# Editing a nanobody against a nucleotidyltransferase domain

A single tryptophan sits among the leucines and arginines of a mostly helical site on the target, a nucleotidyltransferase domain-containing protein from a Planctomycetota bacterium. The binder is a nanobody (VHH). All structures and outcomes here are computed predictions, with no experimental check.

Target sequence: MNERSLRAIARKYRLDAVVLFGSRARGDAKPGSDFDVCVSAPRLRGNEAELAGDLIETLGEDVDLCLLERIGPSLLLSVALEGKLLWGRRDRFDRMRLSALRQWQDSRKYVEAVSAYLDRNAG

Starting nanobody: QVQLVESGGGLVQPGGSLRLSCAASGFTISNRAVSWVRQAPGEGFEWVSSIFPDGTVLDGDSAKGRFTTSRDDAKNTLYLQMSNLQPEDTGVYYCATVSYSKRSGMRFSWGQGTQVTVSS

Numbering is sequential along each chain and follows no antibody scheme. Every edit is to the nanobody, and each design is compared with its parent, the best design so far.

## CDR2 and its neighbouring loops

N31→D + F52→L + D59→E underperforms the starting design in silico. In the parent, binder F52 lies against target L81 and R97, while binder N31 and D59 only graze the surface. The edited nanobody cannot be placed reliably. Removing the aromatic ring is a plausible cause, though the three edits are not separated.

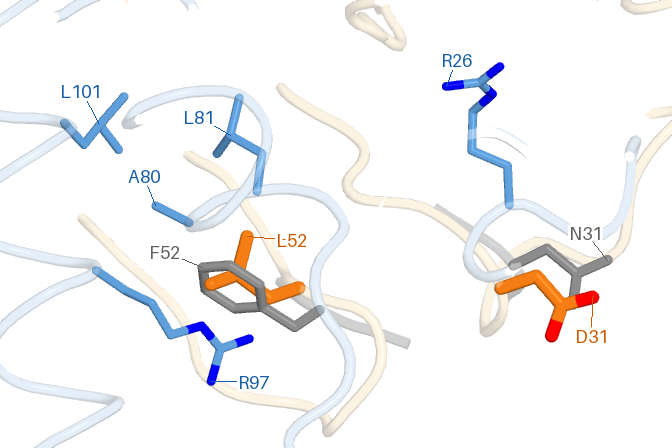
F52→L and N31→D near target R26, L81 and R97, with old side chains gray, new ones orange and target residues blue. Each close-up shows one of several predicted models, with close polar atoms joined by dashes; the description keeps to bonds found in a majority of the models.

L58→V + K102→S + F108→N gives a predicted loss. The parent rests L58 on target R97 and L98, pairs K102 with target D64 in a salt bridge, and sets F108 against target W104. The edits shrink all three side chains and remove the lysine's charge. No dependable complex emerges to show which matters most.

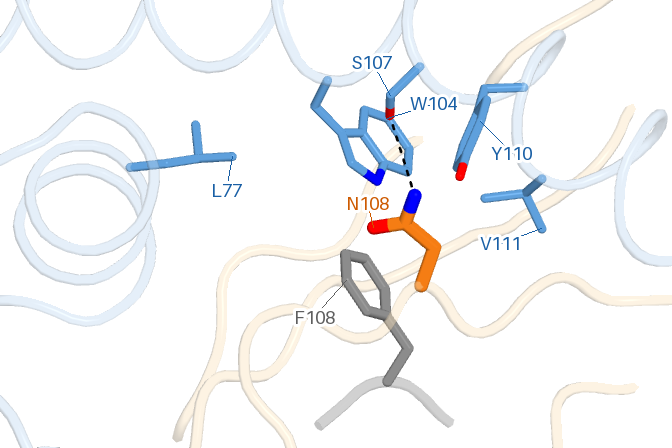
F108→N beside target L77, W104 and Y110.

With S50→T + L58→W + D59→L, the modelled interaction gets weaker. Binder S50 and D59 originally just brush target L101 and L98, respectively. Tryptophan may be too bulky for the space that binder L58 fills, but the new binding geometry is uncertain and the other edits could contribute.

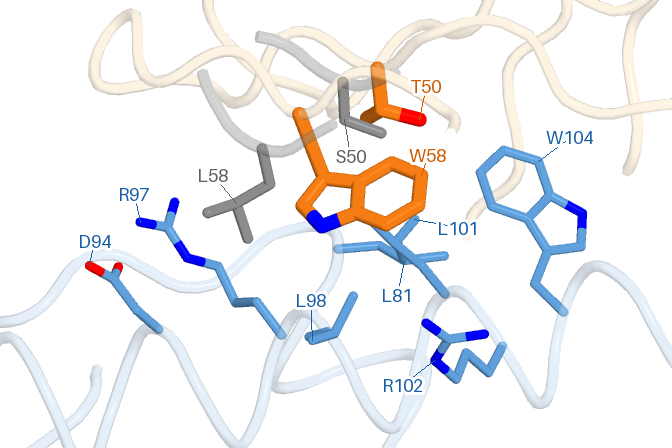
L58→W and S50→T facing target R97, L98 and L101.

## Hydrophobic contacts of CDR3 and CDR2

M106→I leaves the modelled interaction about the same. Methionine in CDR3 reaches target S74 and L77, whereas the shorter, branched isoleucine keeps only S74. This position's contact with L77 therefore seems dispensable. The starting design remains the parent.

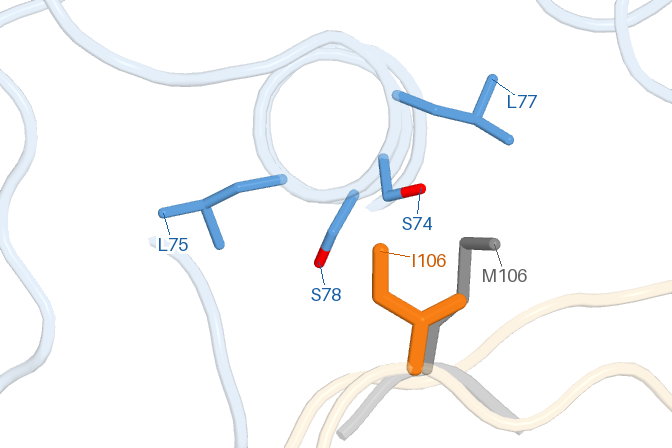
M106→I next to target S74, L77 and S78.

L58→D + V98→P produces a large predicted loss. Binder L58 had covered target R97 and L98, and binder V98 had touched target L81. The variant has no trustworthy placement. Aspartate gives up hydrophobic surface, while proline restricts the CDR3 backbone and removes an amide hydrogen, so either could be responsible.

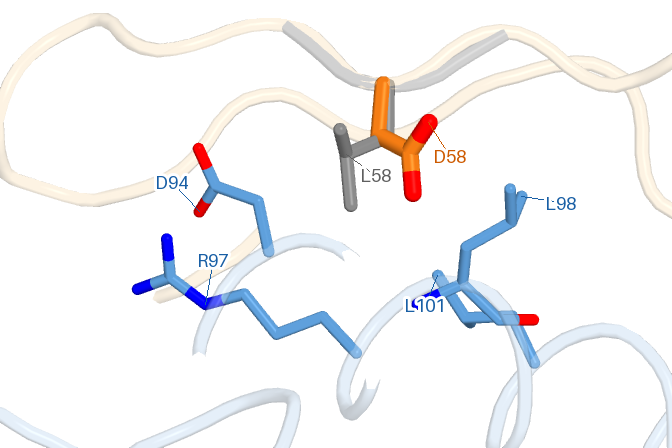
L58→D laid onto the parent's pose, near target D94, R97 and L98.

F52→N underperforms by a wide margin in silico. Phenylalanine spans target L81 and R97, and with asparagine there the nanobody finds no convincing orientation. Because the edit stands alone, it marks this CDR2 position as important. A small polar amide probably cannot replace a flat ring against a leucine and the long arm of an arginine.

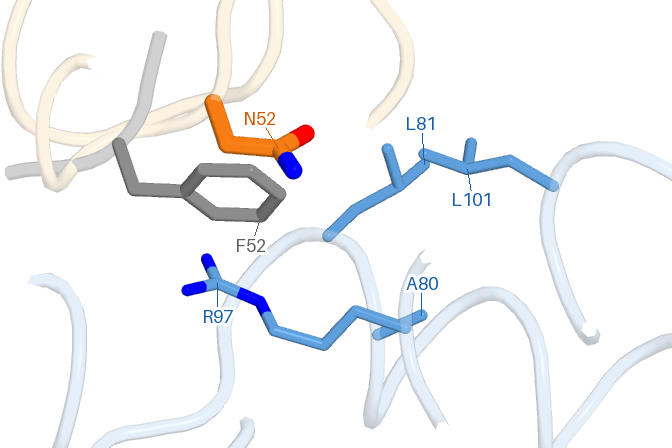
F52→N among target A80, L81, R97 and L101.

## CDR3 beside target W104

F108→E produces a large predicted gain. Where phenylalanine simply leans on target W104, glutamate forms a hydrogen bond to it and a salt bridge with target R108. A carboxylate plausibly suits this spot because both the indole NH and a positive charge are within reach.

Elsewhere, binder Y100 gains contact with target D36, and binder W110 with target W104. In exchange, binder D54 loses its salt bridge to target R97, and binder W47 and L58 lose packing against target Q105 and L98, respectively. This design becomes the parent.

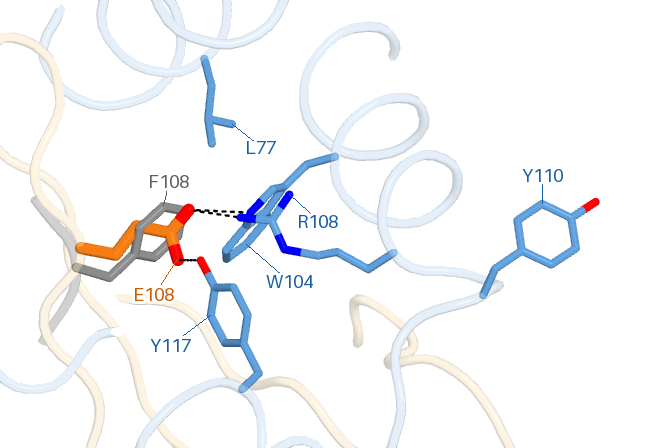
F108→E with target L77, W104 and R108.

P53→H + M106→S + E108→F outperforms that parent in silico. Binder P53 has no lasting contact, but histidine hydrogen-bonds to the backbone of target G83 and lies against K84. Binder S106 trades methionine's packing for hydrogen bonds to target S78 and the S74 backbone. The restored F108 gives up glutamate's polar bonds and nestles against target L77, L81 and W104, while binder L58 regains target L98.

The new hydrogen bonds may explain the gain, and the comparison does not show that phenylalanine itself beats glutamate. All three edits carry forward.

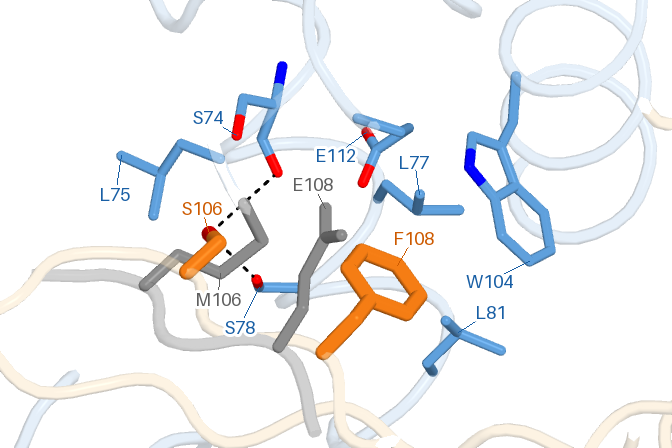
E108→F and M106→S near target S74, S78, L81 and W104.

F108→L performs about level with the parent in silico and is not kept. Leucine holds on to target W104 but lets go of L77 and L81, while binder A33 gains a backbone-to-backbone hydrogen bond with target L81. An aromatic ring appears optional at this position.

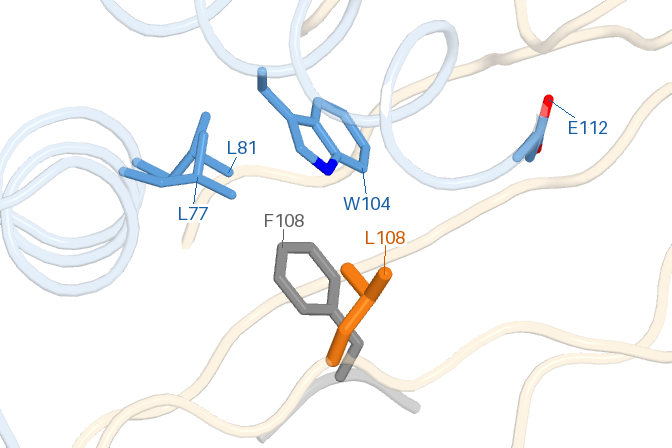
F108→L beside target L77, L81 and W104.

After R107→Y + F108→S, the modelled interaction gets weaker. Binder position 107 makes no consistent contact as either residue, and serine loses all the packing of F108. Binder S35 and V98 pick up target W104, and V98 also reaches target S78, apparently without making up the difference. Serine may be too short to engage the target, although an indirect effect of the tyrosine remains possible.

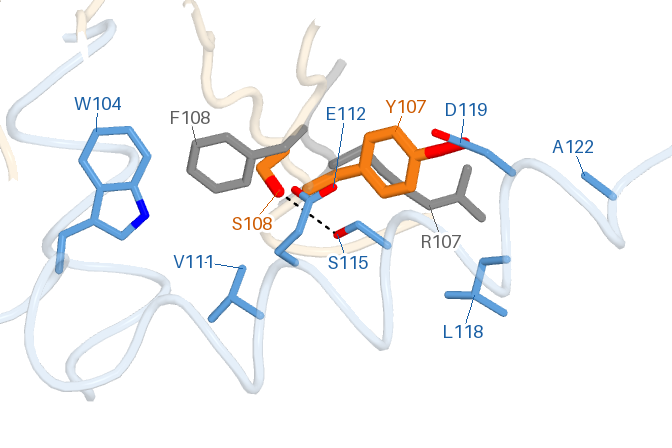
F108→S and R107→Y near target W104, E112 and S115.

## Around target L81 and R26

A33→Y brings a predicted loss. In CDR1, tyrosine keeps alanine's contact with target L81 and adds L101, but binder F108 no longer reaches L81. The larger ring may crowd a patch that several binder residues share, so an added contact need not help.

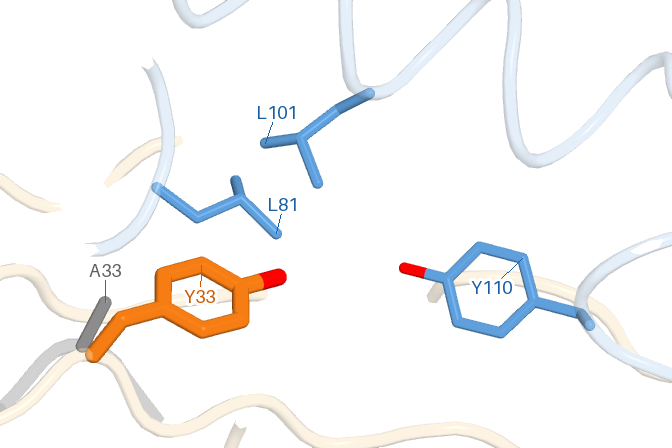
A33→Y alongside target L81 and L101.

S50→P + Y100→L underperforms heavily in silico. The parent's S50 only skims target L81 and L101. Its Y100, however, sits among target F21, D36, L75 and S78, with backbone hydrogen bonds to R26 and E82. The variant yields no reliable complex. Leucine may fill that pocket poorly, or proline may distort the start of CDR2.

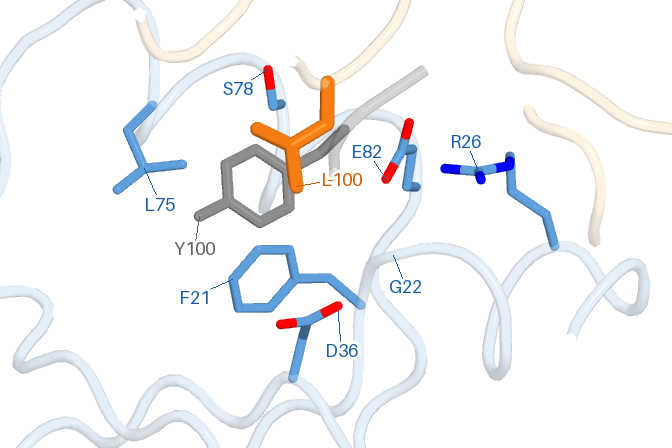
Y100→L surrounded by target F21, D36, L75 and S78.

With R32→Y + F52→Q, the modelled interaction gets much weaker. Tyrosine loses the contact that binder R32 makes with target R26. Glutamine hydrogen-bonds to the target L81 backbone but gives up the ring's packing against L81 and R97. The nanobody shifts, with its S106 settling against target S74 and its F108 leaving L81. Although two edits are involved, the result agrees with F52→N in suggesting that an amide is a poor substitute here.

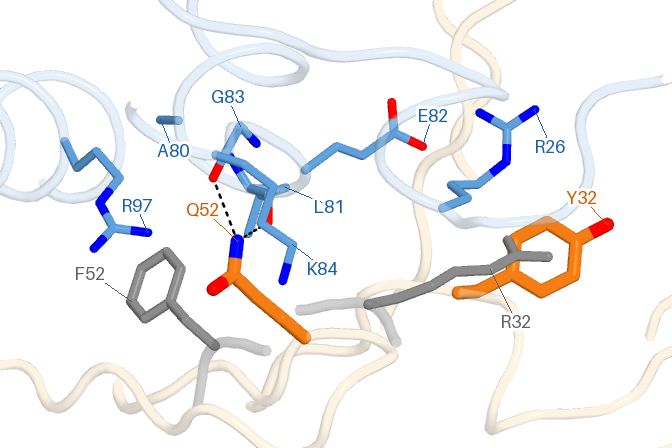
F52→Q and R32→Y near target R26, L81 and R97.

## The rim of the site

T56→I + S106→K + R107→H results in a large predicted loss. In the parent, T56 lightly meets target D94 and R97, binder R107 has no stable partner, and S106 hydrogen-bonds to target S74 and S78. A long, charged lysine may fit badly in serine's place, but the variant's position is too uncertain to assign a cause.

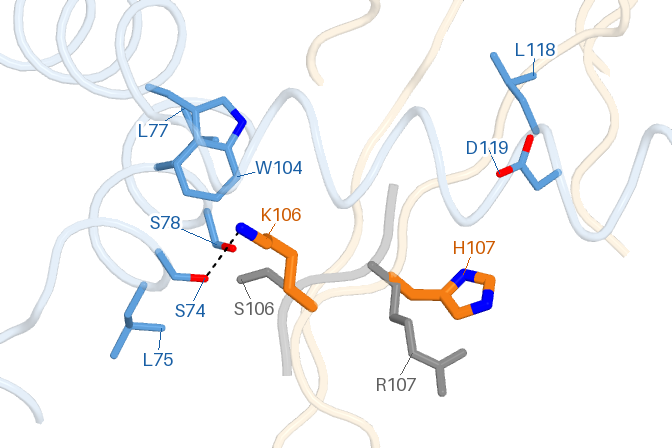
S106→K and R107→H with target S74, S78 and W104.

R32→L underperforms in silico. Leucine still touches target R26 and removes the close pairing of two positive charges, which might be expected to help. Binder F108 loses target L81, but the local contacts do not explain the result. The parent keeps its arginine.

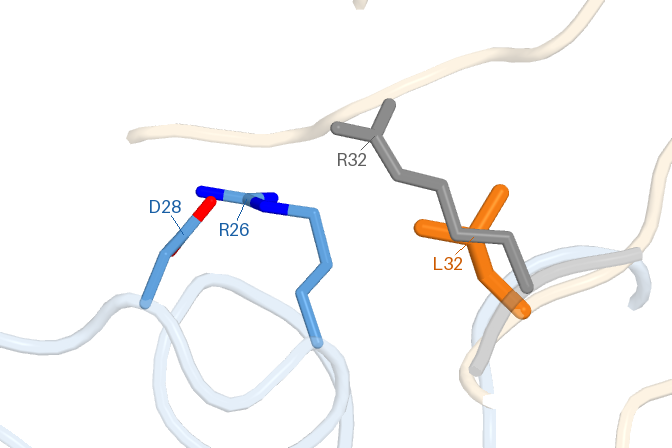
R32→L next to target R26 and D28.

## CDR3 along the target helix from L75 to E82

V98→L + S106→G gives a predicted gain. Valine reaches only target L81, whereas the longer leucine lies across L77, S78, L81 and E82. Glycine gives up both of serine's hydrogen bonds and keeps only a glancing contact with target S78. Fuller coverage of the helix probably outweighs those bonds, and glycine may make room for the leucine, though neither edit is tested alone. Both pass into the new parent.

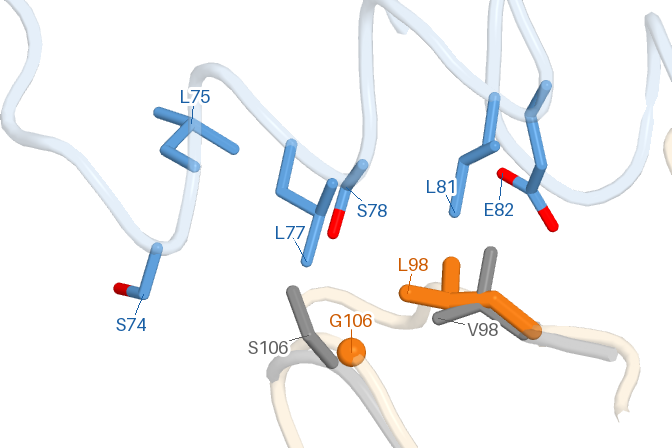
V98→L and S106→G along target L77, S78, L81 and E82.

F52→D + Y100→R + F108→M makes the modelled interaction far weaker. Three aromatic residues go at once: binder F52 from target L81 and R97, binder Y100 from the pocket around target F21 and D36, and binder F108 from target L77, L81 and W104. No credible arrangement is found. Since leucine is tolerated at binder position 108 in an earlier parent, the two charged replacements are the likelier causes.

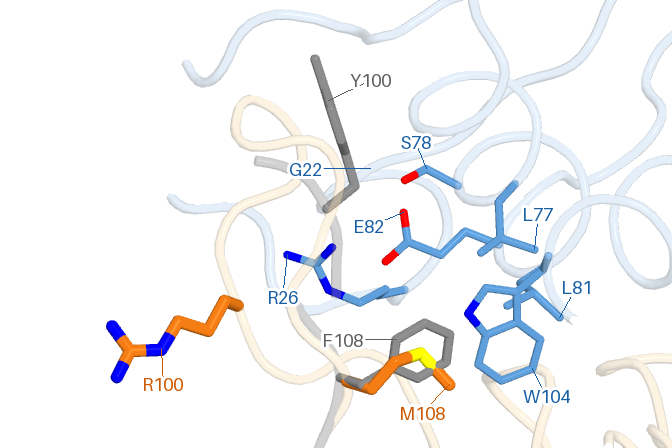
Y100→R and F108→M laid onto the parent's pose, near target R26, S78, L81 and W104.

## The whole interface

The best design overall comes from V98→L + S106→G. It far outperforms the start in silico, and its interface is predicted with confidence. Its net changes are P53→H + V98→L + M106→G.

Final nanobody: QVQLVESGGGLVQPGGSLRLSCAASGFTISNRAVSWVRQAPGEGFEWVSSIFHDGTVLDGDSAKGRFTTSRDDAKNTLYLQMSNLQPEDTGVYYCATLSYSKRSGGRFSWGQGTQVTVSS

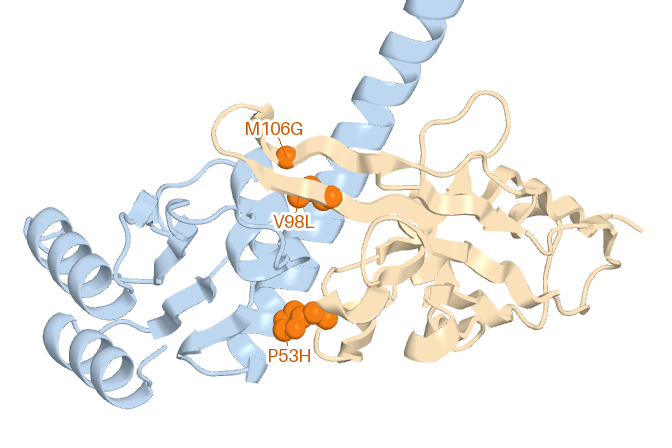
The final complex, with the target pale blue, the binder pale orange and side chains that differ from the start as orange spheres.

The predictions favor a binder that surrounds target L81 with well-fitted nonpolar side chains: a small A33, an aromatic F52 and a leucine at 98, here paired with G106. F52 has the strongest support from a single edit. Binder Y100 fills the pocket by target F21 and D36, although it is only ever replaced alongside other edits. Binder position 108 does best when it engages target W104, either through phenylalanine or leucine packing or through a glutamate that also reaches target R108.

Around this core, the modelled binder sets W47 and L58 against target L98, and H53 against target G83 and K84. Salt bridges join binder D54 to target R90 and R97, binder D61 to target R102, and binder K102 to target D64, though none is tested in isolation.

On the binder, the predictions disfavor polar replacements for F52, tyrosine at 33 and leucine in place of R32. With less certainty, because the edits come in groups, they also argue against replacing L58 or Y100, and against proline at 50 or 98, lysine at 106, and serine or asparagine at 108.